# Reading a Nanobody's Interface with Hemerythrin

The target is hemerythrin from Propionibacteria-unrelated genus Propionivibrio: MDSDSVRPYVWRTDFELGIPLIDDQHRVLVKMINEAHHRLNGDPSAAEVSEIVNGLLSYADYHFETEERYAVEYGYDRAHGVAYAEHISEHRAFARDVADVARRLAAGERVETPALLTYLRRWLTDHILELDRRIGDFAGALD

The starting binder is a 113-residue nanobody: DVQLVESGGGLVQPGGSLRLSCAASESSISDLALAWYRQGPGEQRELVAVISSNGNLFYADSVKGRFTISRDNAKNMVYLLMSNLRPEDTAVYYCNRLLKGPWGQGTQVTVSS

A model of the two together, with the target as the first chain:
Amino acid sequence: MDSDSVRPYVWRTDFELGIPLIDDQHRVLVKMINEAHHRLNGDPSAAEVSEIVNGLLSYADYHFETEERYAVEYGYDRAHGVAYAEHISEHRAFARDVADVARRLAAGERVETPALLTYLRRWLTDHILELDRRIGDFAGALD
Amino acid sequence: DVQLVESGGGLVQPGGSLRLSCAASESSISDLALAWYRQGPGEQRELVAVISSNGNLFYADSVKGRFTISRDNAKNMVYLLMSNLRPEDTAVYYCNRLLKGPWGQGTQVTVSS
């Protein structure tokens, strides 16, 4: 049985939300995780791990801002306030938890690279298929 | 720094259940993401489950649907409820902060008929 940490992260057709900008940003995140898998295979330096974690955090923050703006533009926050609050809470928790990892890396701590890859892959997959899907479905129903 | 101690391991038959505990001391876990890891005989450590700082849950594919991670911030505890156990779940289990490597002795889980 293959583990998430040893095989590439592959774009899935059920990731498509039907919102072109958001779908493109999700493809970038999948590509970044795949590049991380490639670069971190073996015994990466702390600097390499730190560069990848900070790059992912930076792009994720940009992506979250875009997603949150689109949800408000569509009226998702007004129509599904509880779901929107849950979505925001997940974005903030991810950013906080990964920033903590980034701080520990900057302080010289090492991380288990297979665990890092497993976590990022699982988080993004679950987030797209569970929370972002709801925004995509809502936006699709508007027309 | 928070100090974490694992307990609750043991010998169990295939299909059985076991609940692992992780007792935190020296500081609160309330704002921390916490994780369970495991290391089988001759294997590398692997991430098993994560509970985020706001309670969100993530599982490795190998345990999804069978294991449940939870936290009780008031008691400063993290738990791993393992059900439908299989021989390949045999490992030393460790609790730690998200993506920080295991430190302690861990707790041994052995699944054998």
């Amino acid at each position: 049985m293959d583990s998430d940490s040893v095989r590439p992260y592959v774009w899935r057709t059920d990731f498509e939300l039907g919102i072109p900008l958001i779908d493109d940003q999700h493809r970038v995140l999948v590509k970044m995780i795949n590049e991380a898998h490639h670069r971190l295979n073996g015994d990466p330096s702390a600097a390499e791990v730190s560069e990848i974690v900070n790059g992912l955090l930076s792009y994720a923050d940009y992506h979250f801002e875009t997603e949150e703006r689109y949800a408000v533009e569509y009226g998702y926050d007004r129509a599904h306030g509880v779901a929107y609050a849950e979505h925001i809470s997940e974005h903030r928790a991810f950013a906080r938890d990964v920033a903590d990892v980034a701080r520990r890396l900057a302080a010289g701590e090492r991380v288990e690279t297979p665990a890092l890859l497993t976590y990022l892959r699982r988080w993004l997959t679950d987030h797209i298929l569970e929370l972002d899907r709801r925004i995509g479905d809502f936006a699709g129903a508007l027309d | 720094d928070v100090q974490l101690v694992e307990s609750g391991g043991g010998l169990v038959q295939p299909g059985g259940s076991l609940r692992l505990s992780c007792a935190a001391s020296e500081s609160s876990i309330s704002d921390l993401a916490l994780a369970w890891y495991r290391q089988g005989p001759g294997e590398q450590r692997e991430l098993v489950a994560v509970i985020s700082s706001n309670g969100n849950l993530f599982y490795a594919d190998s345990v999804k649907g069978r294991f449940t991670i939870s936290r009780d911030n008031a008691k400063n505890m993290v738990y791993l409820l393992m059900s439908n156990l299989r021989p390949e779940d045999t490992a030393v289990y460790y609790c730690n902060r998200l993506l920080k490597g295991p430190w302690g002795q861990g707790t041994q889980v052995t699944v054998s008929s």

The site spans two helical stretches of the target, Ser89 to Arg104 and Ala115 to Asp126, with loop residues Glu109 to Glu112 and Asp4. Numbering is sequential along each chain and follows no antibody scheme. All structures and binding outcomes here come from computation, not measurement. Each candidate is built on, and compared with, the best design so far, called the baseline.

## Candidate 1

Problem: In the binder's CDR3 loop, serine goes in place of Arg97 and arginine in place of Gly101. Arg97 forms a salt bridge with target Asp100, near target Arg104; Gly101 grazes target Glu112. Is predicted binding better, worse or tied?

Solution: Far worse, with no reliable pose. Losing the salt bridge may contribute, but the two mutations' effects cannot be separated.

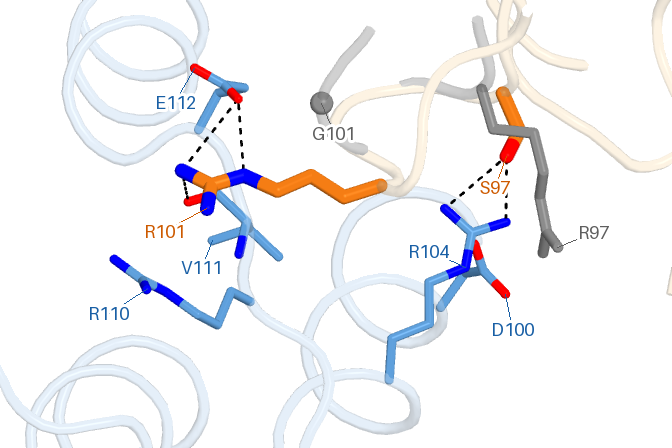
Serine in place of Arg97 and arginine in place of Gly101 (old side chains gray, new orange), with target Asp100, Arg104 and Glu112 in blue. Here and below, any dashes link polar atoms that lie close in one sampled model; the discussion ignores those that don't recur across predictions.

## Candidate 2

Problem: Binder Leu98 rests against target Tyr119, and its backbone hydrogen-bonds to target Arg104. Is complex formation favoured or disfavoured by glutamine in place of Leu98?

Solution: Strongly disfavoured in the prediction, which cannot place the binder with confidence. A polar amide probably substitutes poorly for leucine against the aromatic ring.

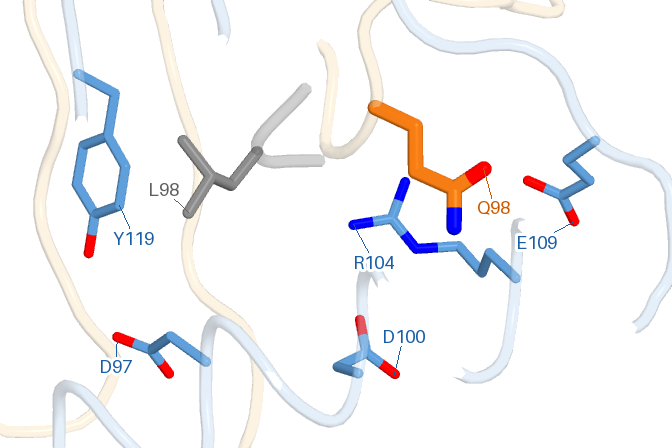
Glutamine in place of Leu98, overlaid on the baseline pose, with target Arg104 and Tyr119.

## Candidate 3

Problem: CDR2 takes threonine in place of Ser52 and aspartate in place of Ser53. Ser52 brushes target Ala93 and Asp97; Ser53 hydrogen-bonds to target Arg96 and Asp97. Which way, if any, does binding move?

Solution: Predicted binding moves sharply downward, and no dependable pose emerges. Repulsion between the new aspartate and target Asp97 is plausible, though the threonine may also matter.

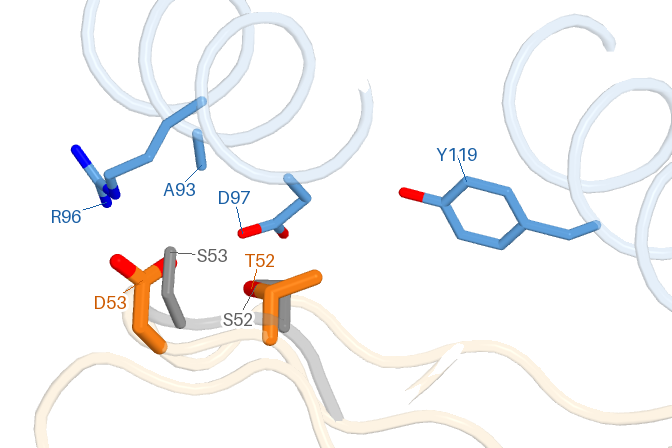
Threonine in place of Ser52 and aspartate in place of Ser53, overlaid on the baseline pose, with target Ala93, Arg96 and Asp97.

## Candidate 4

Problem: Phe58 in CDR2 lies against target Tyr119, Arg122 and Trp123. Does methionine in place of Phe58 make the binder less effective?

Solution: No, it is predicted to be more effective, and becomes the baseline. Methionine keeps the same partners, while binder Trp103 gains contact with target Glu112. A flexible chain may fit among these large residues better than a rigid ring.

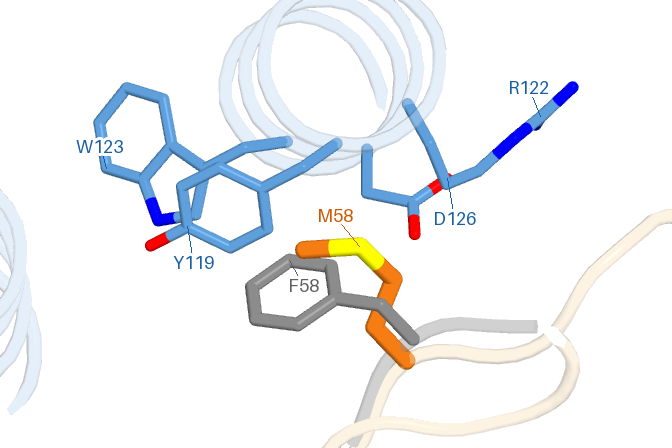
Methionine in place of Phe58, with target Tyr119, Arg122 and Trp123.

## Candidate 5

Problem: Val50 in CDR2 also touches target Tyr119. Is methionine in place of Val50 likely to make the binder stickier?

Solution: No, it is expected to be far less sticky. Methionine still meets Tyr119, so the contacts do not explain the drop; perhaps the longer chain crowds this spot.

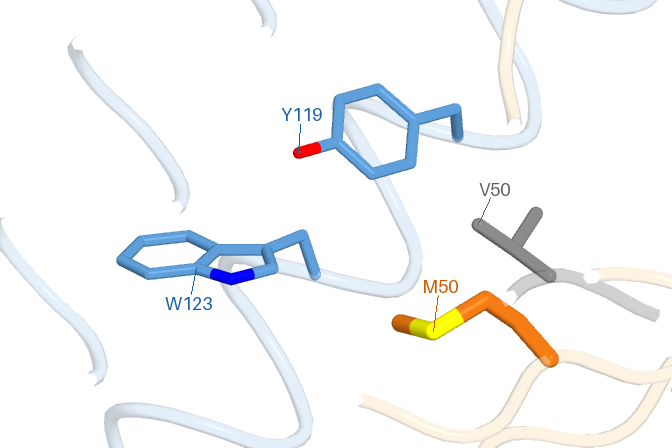
Methionine in place of Val50, with target Tyr119 and Trp123.

## Candidate 6

Problem: The binder takes isoleucine in place of Leu98, which contacts target Tyr119 and, through its backbone, target Arg104. Would you tag this candidate better, worse or tied?

Solution: Far worse, as modelled. Isoleucine touches target Val101 and Tyr119, and binder Lys100 meets target Val111, but the hydrogen bond to Arg104 disappears. Branching closer to the backbone may shift the loop.

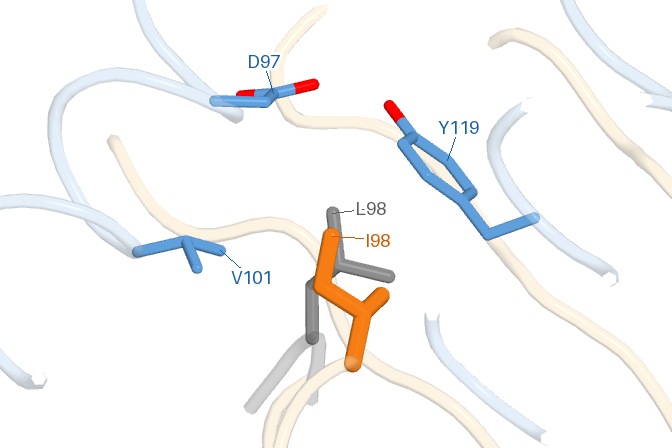
Isoleucine in place of Leu98, with target Asp97, Val101 and Tyr119.

## Candidate 7

Problem: Threonine goes in place of Ser28 in CDR1, and glycine in place of Asn56 in CDR2. Ser28 has no lasting target contact; Asn56 hydrogen-bonds to target Glu90. Do these mutations favour or disfavour complex formation?

Solution: They are predicted to favour it, and both join the baseline. Thr28 has no steady partner, Gly56 only skims Glu90, and binder Leu47 loses contact with target Thr118. These contacts leave the gain unexplained, and neither mutation can be credited alone.

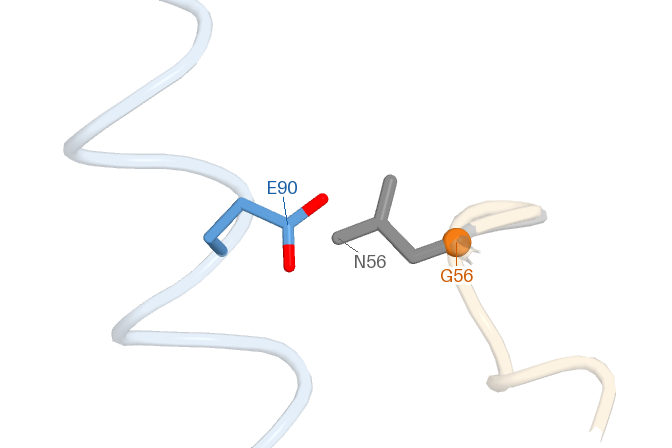
Glycine in place of Asn56, with target Glu90.

## Candidate 8

Problem: Lys100 in CDR3 leans on target Glu109. With tyrosine in place of Lys100, what is the direction of any change in binding?

Solution: Downward: computed binding deteriorates. Tyrosine only brushes target Arg104, Glu109 and Arg110. A positive side chain probably suits the glutamate better than a neutral ring.

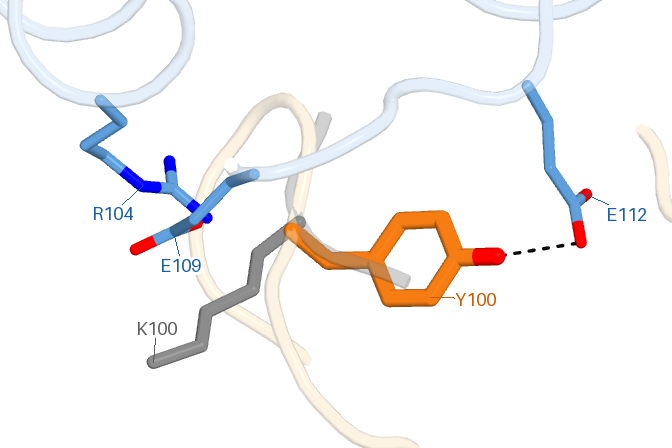
Tyrosine in place of Lys100, with target Arg104, Glu109 and Glu112.

## Candidate 9

Problem: Leu99 in CDR3 sits on a hydrophobic patch of target Val101, Val111, Ala115 and Leu116. Does methionine in place of Leu99 render the binder less effective?

Solution: Yes, less effective in the prediction. Methionine keeps the valines but loses Ala115 and Leu116, suggesting that an unbranched chain covers the patch less well.

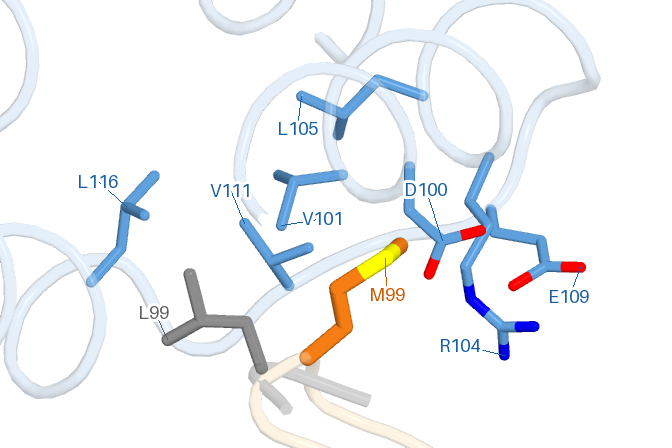
Methionine in place of Leu99, with target Val101, Val111 and Leu116.

## Candidate 10

Problem: On that same hydrophobic patch, is isoleucine in place of Leu99 likely to make the binder stickier?

Solution: No, it is predicted to be much less sticky. Isoleucine keeps target Val101, Ala115 and Leu116 but misses Val111, and binder Leu98 loses its backbone hydrogen bond to target Arg104. The relocated branch may disturb the neighbouring backbone.

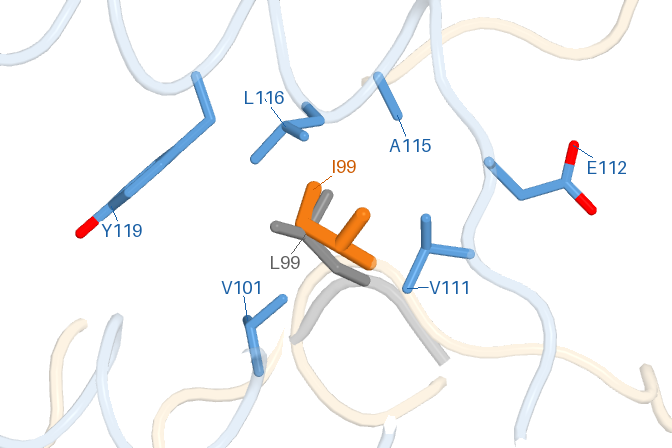
Isoleucine in place of Leu99, with target Val101, Val111, Ala115 and Leu116.

## Candidate 11

Problem: The binder takes threonine in place of Ser53, which hydrogen-bonds to target Arg96 and Asp97, and valine in place of Leu99 on the hydrophobic patch. Is predicted binding better, worse or tied?

Solution: Far worse, and the pose is uncertain. Valine may be too short, or threonine's methyl group may crowd the hydrogen bonds; neither is tested alone.

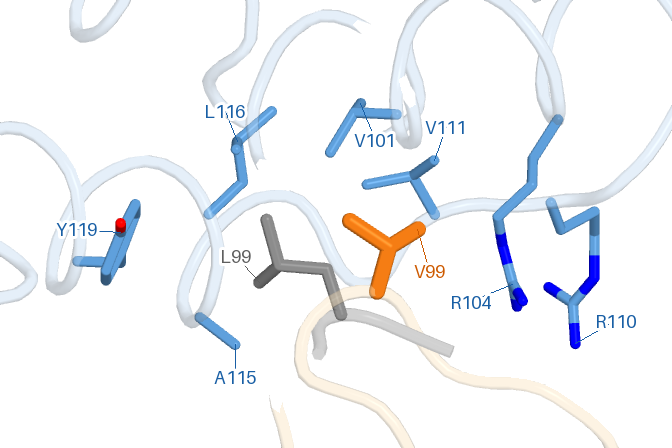
Valine in place of Leu99, with target Val101, Val111, Ala115 and Leu116.

## Candidate 12

Problem: In the current baseline, binder Gly101 lightly touches target Glu109 and Arg110. Is complex formation favoured or disfavoured by valine in place of Gly101?

Solution: Favoured, as computed, so valine enters the baseline. It only grazes target Arg110 and Val111, which hardly explains the gain. Replacing a flexible glycine might steady CDR3.

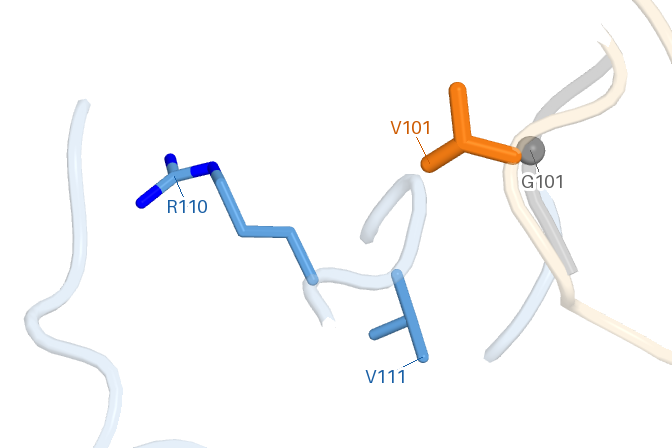
Valine in place of Gly101, with target Arg110 and Val111.

## Candidate 13

Problem: Tyrosines go in place of Ala33 in CDR1 and Lys100 in CDR3. Ala33 abuts target Asp97, and Lys100 now forms a salt bridge with target Glu109. Does binding move upward, downward or neither?

Solution: Steeply downward in the prediction, with no trustworthy pose. Tyrosine in place of Lys100 already hurts on an earlier baseline, and a bulky ring replacing Ala33 may add crowding.

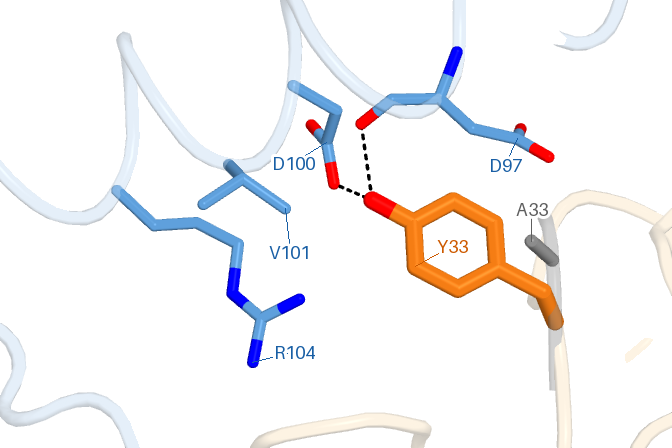
Tyrosine in place of Ala33, with target Asp97, Asp100, Val101 and Arg104.

## Candidate 14

Problem: Binder Leu98 still meets target Tyr119 and hydrogen-bonds to target Arg104. Does asparagine in place of Leu98 leave the binder less effective?

Solution: Yes, it is modelled as far less effective, without a credible pose. Since glutamine and isoleucine also fare badly, this position seems to need both leucine's hydrophobicity and its shape.

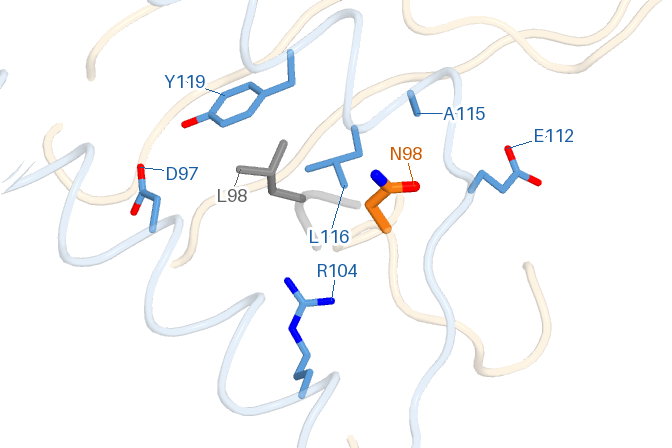
Asparagine in place of Leu98, overlaid on the baseline pose, with target Arg104 and Tyr119.

## Candidate 15

Problem: Binder Arg97 pairs with target Asp100 but also lies against the like-charged target Arg104. Is aspartate in place of Arg97 likely to make the binder stickier?

Solution: No, it is expected to be far less sticky. Aspartate scarcely reaches Arg104, and the Asp100 bridge is gone. Binder Val101 gains packing against target Arg110, but binder Lys100 loses its bridge to target Glu109. The lost charge pairs probably outweigh any relief from repulsion.

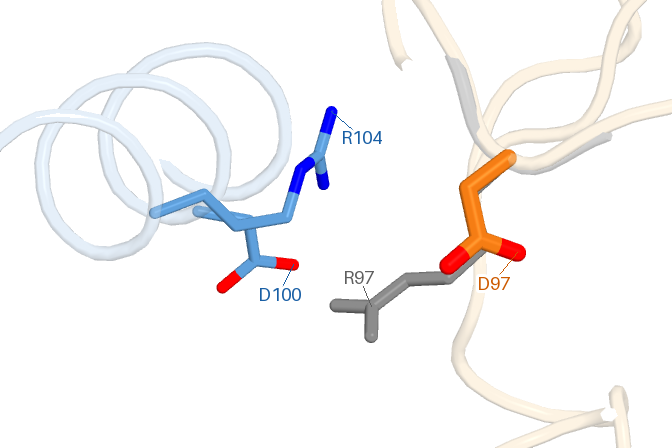
Aspartate in place of Arg97, with target Asp100 and Arg104.

## The final design

The best design overall is candidate 12: DVQLVESGGGLVQPGGSLRLSCAASESTISDLALAWYRQGPGEQRELVAVISSNGGLMYADSVKGRFTISRDNAKNMVYLLMSNLRPEDTAVYYCNRLLKVPWGQGTQVTVSS

It carries threonine in place of Ser28, glycine in place of Asn56, methionine in place of Phe58 and valine in place of Gly101. Its predicted binding is far better than the starting design's, and its interface is modelled with confidence.

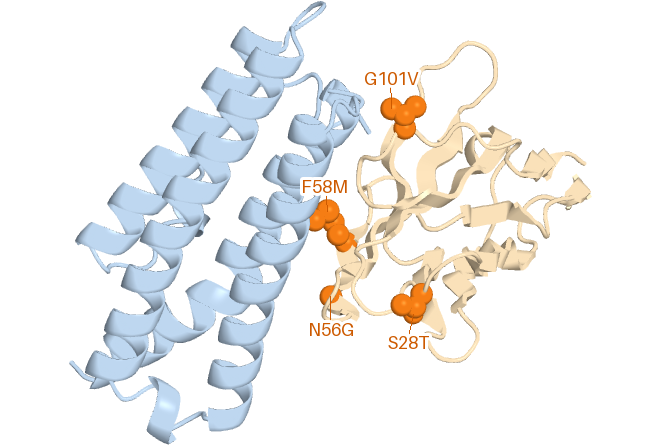
The final complex, with the target pale blue, the binder pale orange and side chains that differ from the start as orange spheres.

## What this target wants

In CDR3, the predictions favour two leucines flanked by positive charges. Leu98 meets target Tyr119 while its backbone bonds to target Arg104, and Leu99 finishes against target Val101, Ala115, Leu116 and Tyr119. Binder Arg97 and Lys100 pair with target Asp100 and Glu109, respectively. At binder position 101, valine is preferred to glycine.

In CDR2, they favour compact Val50 and flexible Met58 around target Tyr119. Small residues facing target Asp97, binder Ala33 and Ser53, look worth keeping, and binder Thr28 and Gly56 help together, though all this evidence comes from paired mutations. Framework Arg45, Asp61 and Lys64 form salt bridges with target Glu112, Arg122 and Asp126, but their importance is untested.

The predictions argue against polar residues at binder position 98, removing the positive charges at 97 or 100, and lengthening Val50. They also discourage treating hydrophobic side chains as interchangeable: even isoleucine is a poor substitute for either leucine.